Q: The target is a SnoaL-like protein from Microbacterium agarici: MEINLPSDCGNAPRTIIVGEFVAKWAQGESDAVAEWLADEARWSIVGEGTHLGPRGSREAIPRITAERLDVLSIVAHGRFASCDGYLEAGTTRIAFSHVFRFAGASKSAKVAELRTYLVQTS

The starting minibinder is: SPDEYLGTFTAEVDGKLLVIVFLRDENGRFVADVLYEEDGRLRIFRVEVESPGDHEAAIEAWRASR

A: All structures and binding effects here are computed, and only experiments could confirm them.

Q: The first trial combines T10E, E37A and L42M. The binder's Thr10 rests on target Val75, Glu37 on Phe80 and Arg101, and Leu42 on Phe80 and Glu113. Could these changes cost the binder some predicted grip?

A: Yes, the modelled grip loosens greatly, and no reliable pose emerges. No single change can be blamed. The starting sequence remains the working design.

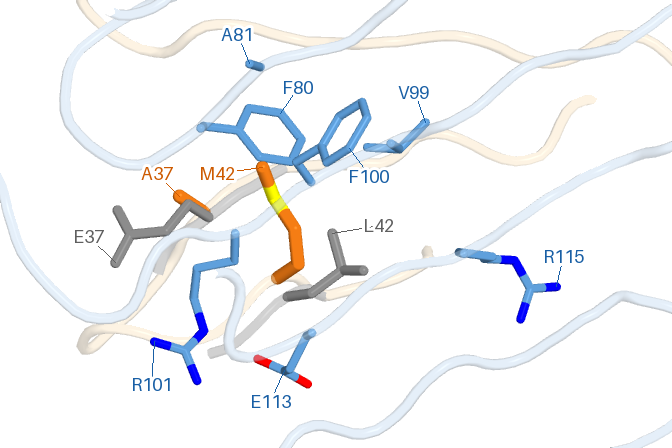
L42M and E37A are overlaid on the earlier pose near target Phe80, Arg101 and Glu113, with old side chains gray, new ones orange and target residues blue. The close-ups each come from a single predicted structure, whose polar contacts are dashed; the text follows the consensus of the predictions, so the two can differ.

Q: Binder Ile44 lies against target Arg115. With I44T, is predicted binding tightened or loosened?

A: Seemingly neither. Threonine's hydroxyl hydrogen-bonds to Arg115, perhaps just offsetting the lost packing. The change is not kept.

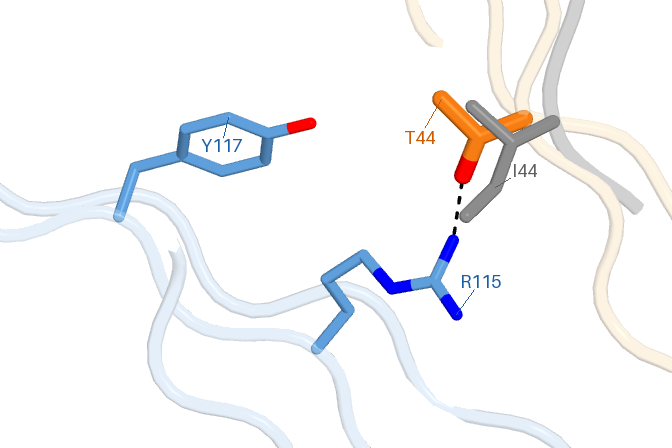
I44T is shown beside target Arg115 and Tyr117.

Q: Binder Leu23 meets target Tyr117, Tyr36 grazes Phe80, and Leu42 contacts Phe80 and Glu113. Judge the L23F, Y36L and L42H variant: does predicted binding drop?

A: Yes, it drops steeply, with no convincing placement. Polar histidine may suit the spot beside Phe80 poorly, but the other changes could be responsible.

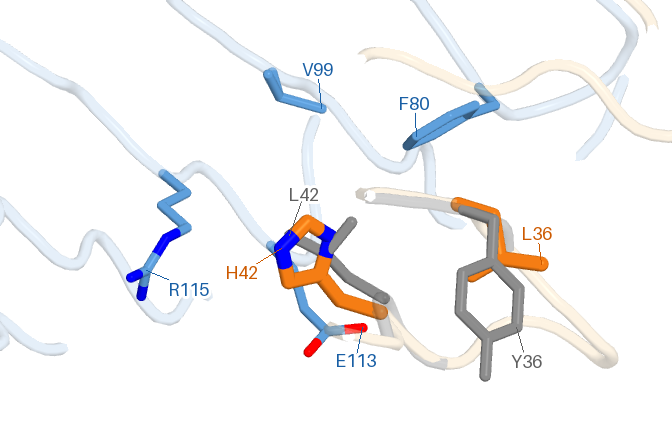
L42H and Y36L are overlaid on the earlier pose near target Phe80 and Glu113.

Q: Binder Leu35 nestles among target Val99, Arg115 and Tyr117. Should L35F be considered a downgrade from the working design?

A: Yes, a large predicted downgrade, with no dependable pose. The rigid ring is probably too bulky for a space that leucine fits.

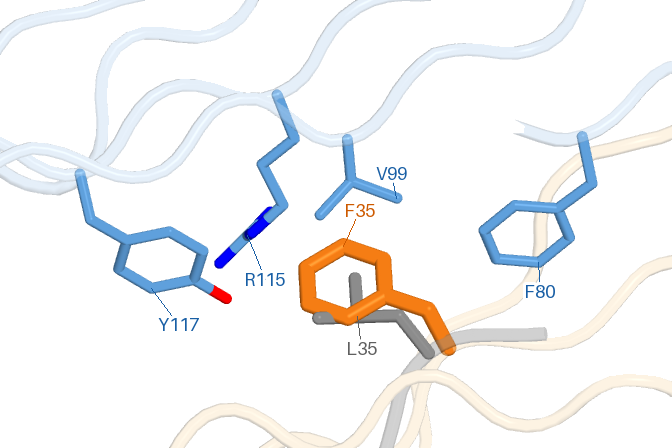
L35F is shown with target Val99, Arg115 and Tyr117.

Q: Binder Tyr5 covers target Ala95, Ser97 and Val119, Leu23 touches Tyr117, and Gly40's backbone hydrogen-bonds to Arg101. Is a variant with Y5E, L23F and G40L worth pursuing for binding?

A: No, it is predicted to bind far worse, and its position is uncertain. Replacing an aromatic ring with a charge on a largely nonpolar patch is one plausible cause.

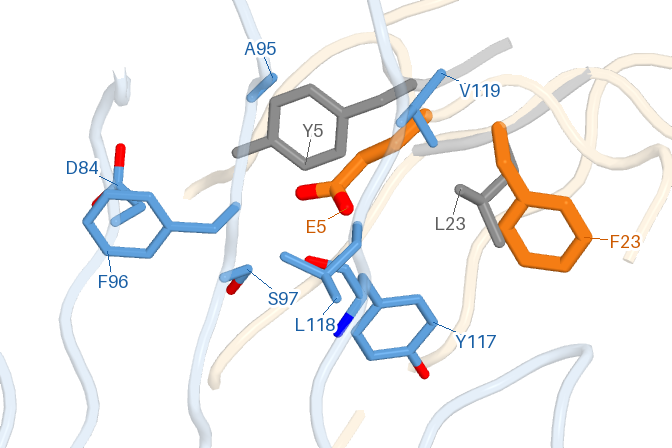
Y5E and L23F are overlaid on the earlier pose near target Ala95, Ser97, Tyr117 and Val119.

Q: Binder Val19 sits on target Phe80, Ser82 and Val99, Leu35 on Val99, Arg115 and Tyr117, and Leu42 on Phe80 and Glu113. Do V19I, L35V and L42T together weaken or strengthen modelled binding?

A: They weaken it greatly, leaving no trustworthy pose. Shortening both leucines may hollow out the interface, though neither substitution is tested alone.

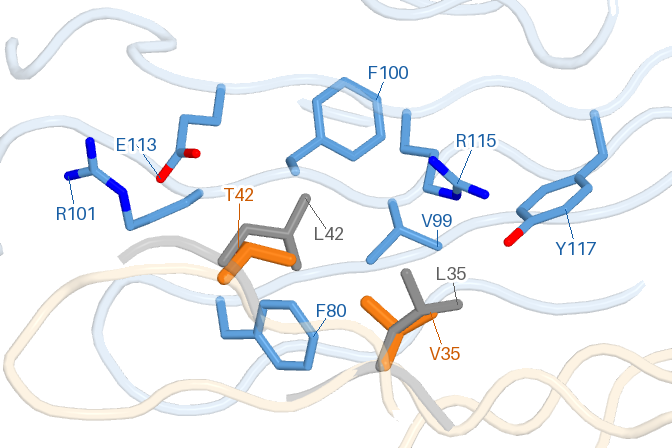
L42T and L35V are overlaid on the earlier pose near target Phe80, Val99 and Arg115.

Q: Binder Leu17 leans on target Val75, His77 and Phe80. Could L17N cost the binder some predicted grip?

A: Yes, the modelled grip loosens sharply, and no clear docking remains. Asparagine is close to leucine in size but polar, which suggests that this patch needs a hydrophobic partner.

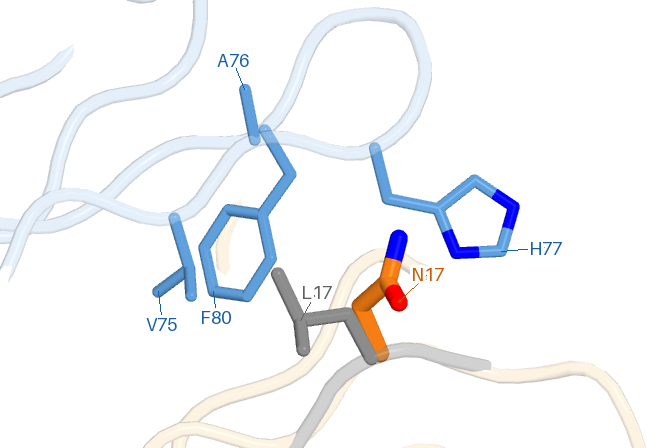
L17N is overlaid on the earlier pose near target Val75, His77 and Phe80.

Q: Gly40, in a binder loop, makes a backbone hydrogen bond to target Arg101. With G40D alone, is predicted binding tightened or loosened?

A: Tightened, by the look of it. Asp40 keeps that bond and adds a salt bridge to target Arg79, so charge pairing is the likely gain. G40D enters the working design.

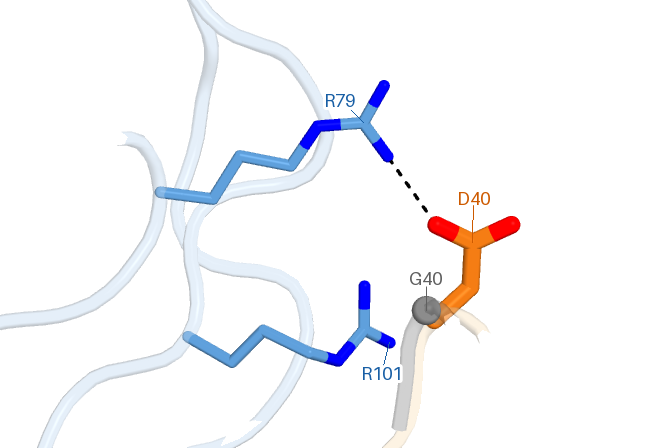
G40D is shown with target Arg79 and Arg101.

Q: Binder Leu23 touches target Tyr117, and Glu37 lies against Phe80 and Arg101. Judge the L23F and E37H variant: does predicted binding drop?

A: Yes, it drops a long way, with no reliable pose. Losing an acid near target arginines may hurt. However, every variant carrying L23F has fared badly too, so the cause stays open.

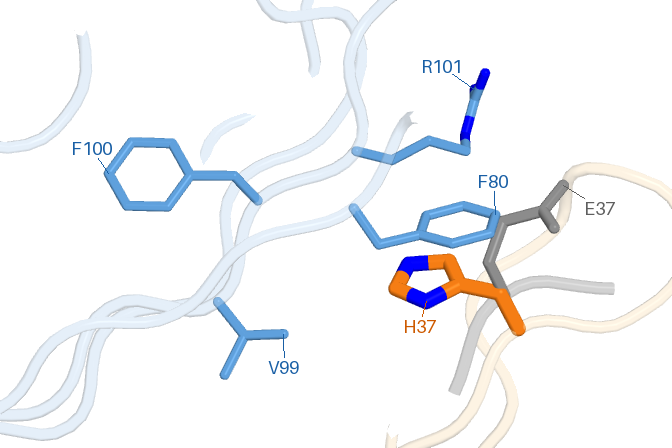
E37H is shown with target Phe80 and Arg101.

Q: Binder Val19 contacts target Phe80, Ser82 and Val99, while Arg41 only brushes Arg101 and Glu113. Should V19F with R41Q be considered a downgrade?

A: Yes, a severe predicted downgrade, with no convincing placement. Crowding by the larger ring at position 19 seems likelier than an effect of the marginal position 41, but that is an inference.

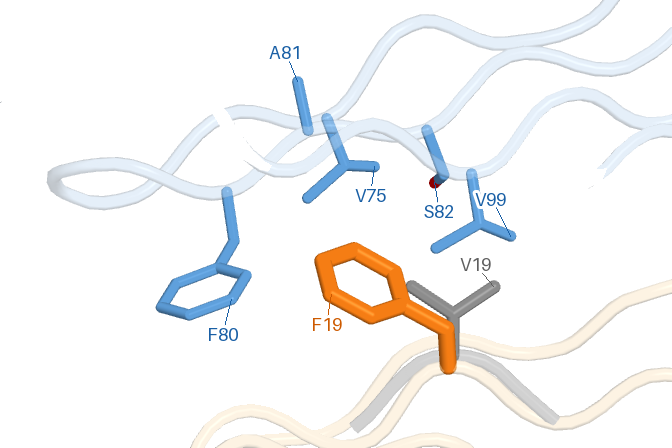
V19F is shown with target Phe80, Ser82 and Val99.

Q: Binder Glu12 rests on target His77, and Arg41 skims Arg101 and Glu113. Is E12P with R41W worth pursuing for binding?

A: No, it is expected to bind worse. Pro12 makes no lasting target contact, and Trp41 stays marginal. Binder Tyr5 gains contacts with target Phe96 and Tyr117, evidently without compensating. Proline lacks a backbone NH and may disturb the binder's first strand.

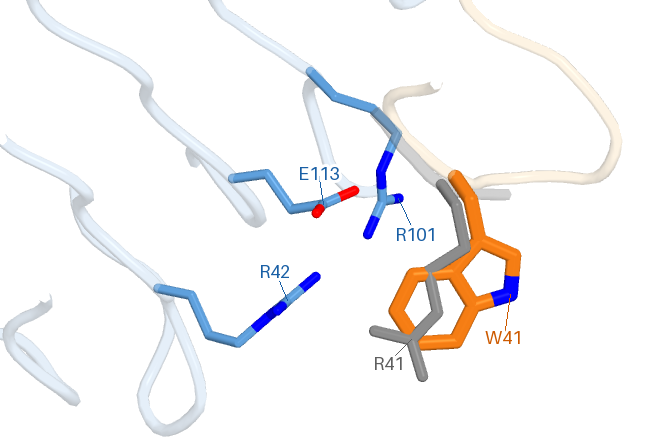
R41W is shown with target Arg101 and Glu113.

Q: Binder Glu12 meets target His77, while Leu42 touches Phe80 and Glu113 and hydrogen-bonds to the latter through the backbone. Do E12Q and L42F weaken or strengthen predicted binding?

A: They weaken it greatly. Gln12 hardly reaches His77. Phe42 keeps the old contacts and adds target Val99, Arg101 and Arg115, but binder Leu35 loses Tyr117. The ring may wedge its neighbours out of place, so wider contact need not mean better fit.

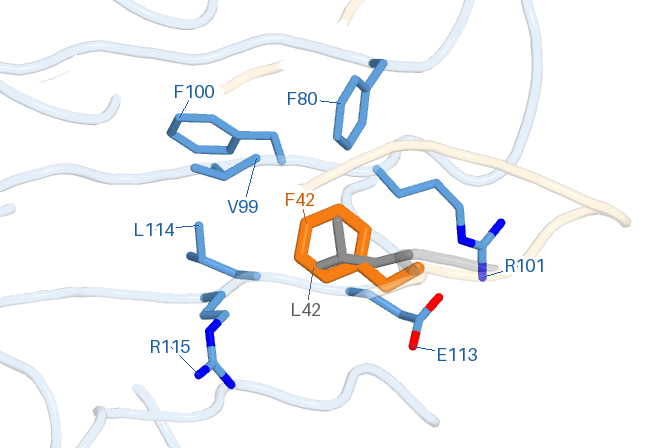
L42F is shown with target Phe80, Val99, Arg101, Glu113 and Arg115.

Q: Binder Arg41 grazes target Arg101 and Glu113, and Leu42 contacts Phe80 and Glu113. Could R41E with L42I cost the binder some predicted grip?

A: No, the modelled grip tightens, and both changes join the working design. Glu41 stays peripheral. Ile42 keeps leucine's contacts, extends across target Val99, Phe100, Arg101, Leu114 and Arg115, and adds a backbone hydrogen bond to Arg115. Isoleucine favors strands and may help the two proteins pair edge to edge, though the credit cannot be divided between the changes.

Elsewhere, binder Gly15 gains a backbone hydrogen bond to target His77, and Val19 loses Phe80. Binder Asp33 gives up its salt bridge with target Arg115, while binder Arg46 no longer sits close to that like charge.

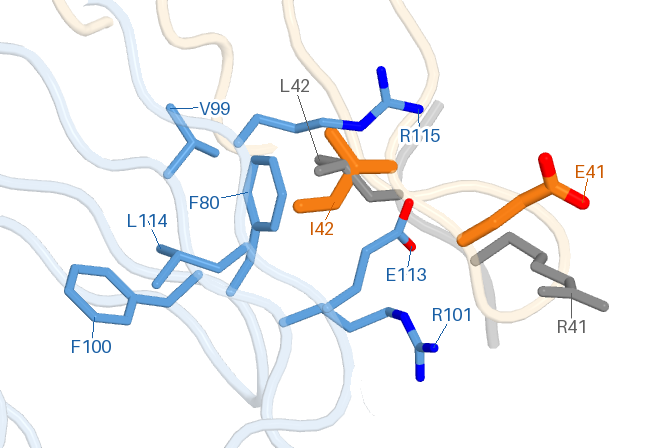
L42I and R41E are shown with target Phe80, Val99, Arg101, Glu113 and Arg115.

Q: Binder Glu37 now forms a salt bridge with target Arg79 besides touching Phe80 and Arg101. With E37D, is predicted binding tightened or loosened?

A: Seemingly neither. The shorter acid keeps the same contacts, suggesting that charge matters more than reach here. Glu37 stays.

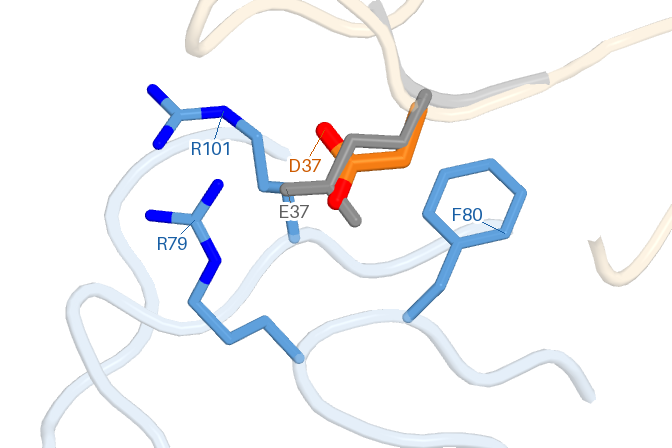
E37D is shown with target Arg79, Phe80 and Arg101.

Q: Binder Leu17 lies on target Val75, His77 and Phe80, while Glu37 and Asp40 both pair with Arg79. Judge the L17I, E37P and D40R variant: does predicted binding drop?

A: Yes, it drops heavily, and no dependable pose remains. Both acids facing Arg79 are gone, one replaced by a repelling charge, and proline interrupts a strand. Any of these could contribute, and L17I cannot be judged separately.

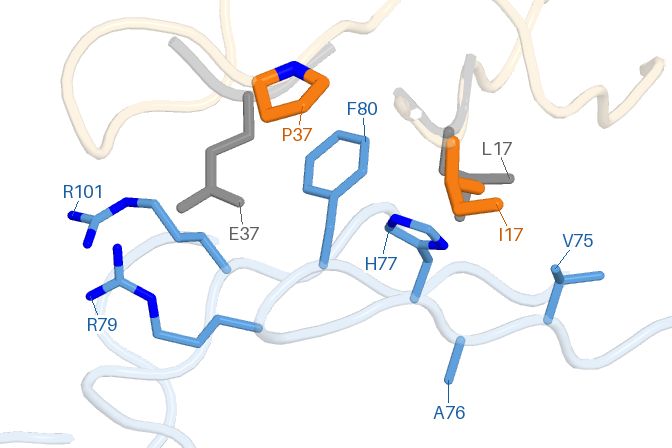
L17I and E37P are overlaid on the earlier pose near target Val75, His77, Arg79 and Phe80.

Q: Binder Leu17 contacts target Val75, His77 and Phe80, Val31 has no regular target contact, and Ile44 rests on Arg115. Should L17F, V31I and I44T together be considered a downgrade?

A: No, a predicted upgrade, and all three are carried forward. Phe17 covers the same patch as leucine, Ile31 stays out of contact, and Thr44 hydrogen-bonds to Arg115. Binder Tyr5 gains packing and a hydrogen bond with target Asp84, Val19 regains Phe80, and Gly15 loses its bond to His77. Since I44T alone was neutral earlier, an aromatic ring beside His77 and Phe80 is a plausible source of the gain, but it is not isolated.

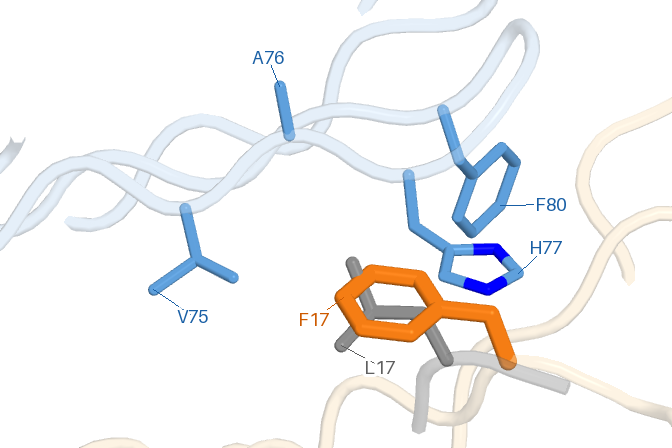
L17F is shown with target Val75, His77 and Phe80.

Q: Which design is best overall?

A: The one carrying L17F, V31I, G40D, R41E, L42I and I44T. It is predicted to bind far better than the start, with a confidently modelled interface: SPDEYLGTFTAEVDGKFLVIVFLRDENGRFIADVLYEEDDEIRTFRVEVESPGDHEAAIEAWRASR

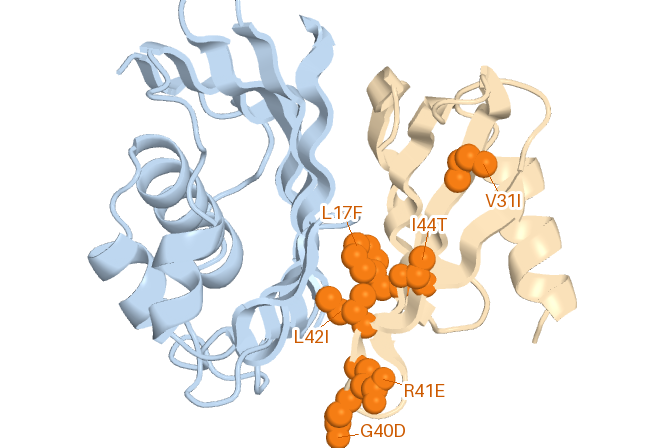
The final complex is shown with the target pale blue, the binder pale orange and the changed side chains as orange spheres.

Q: What does this target want from a binder?

A: The predictions favor hydrophobic side chains fitted to the target's strands: binder Phe17 over Val75, His77 and Phe80, compact Val19 and Leu35 around Val99, and Ile42 with backbone bonds to Glu113 and Arg115. Binder Tyr5 covers target Ala95 and Val119, while Val21 and Leu23 meet Tyr117.

Around that core, they favor acids at binder positions 37 and 40 facing target Arg79. Position 44 accepts either isoleucine or threonine beside Arg115.

They disfavor polar asparagine at binder position 17 and bulky phenylalanine at 35. On weaker evidence from combined changes, they also disfavor phenylalanine at 19, 23 or 42, proline within the strands, and positive charge opposite target Arg79.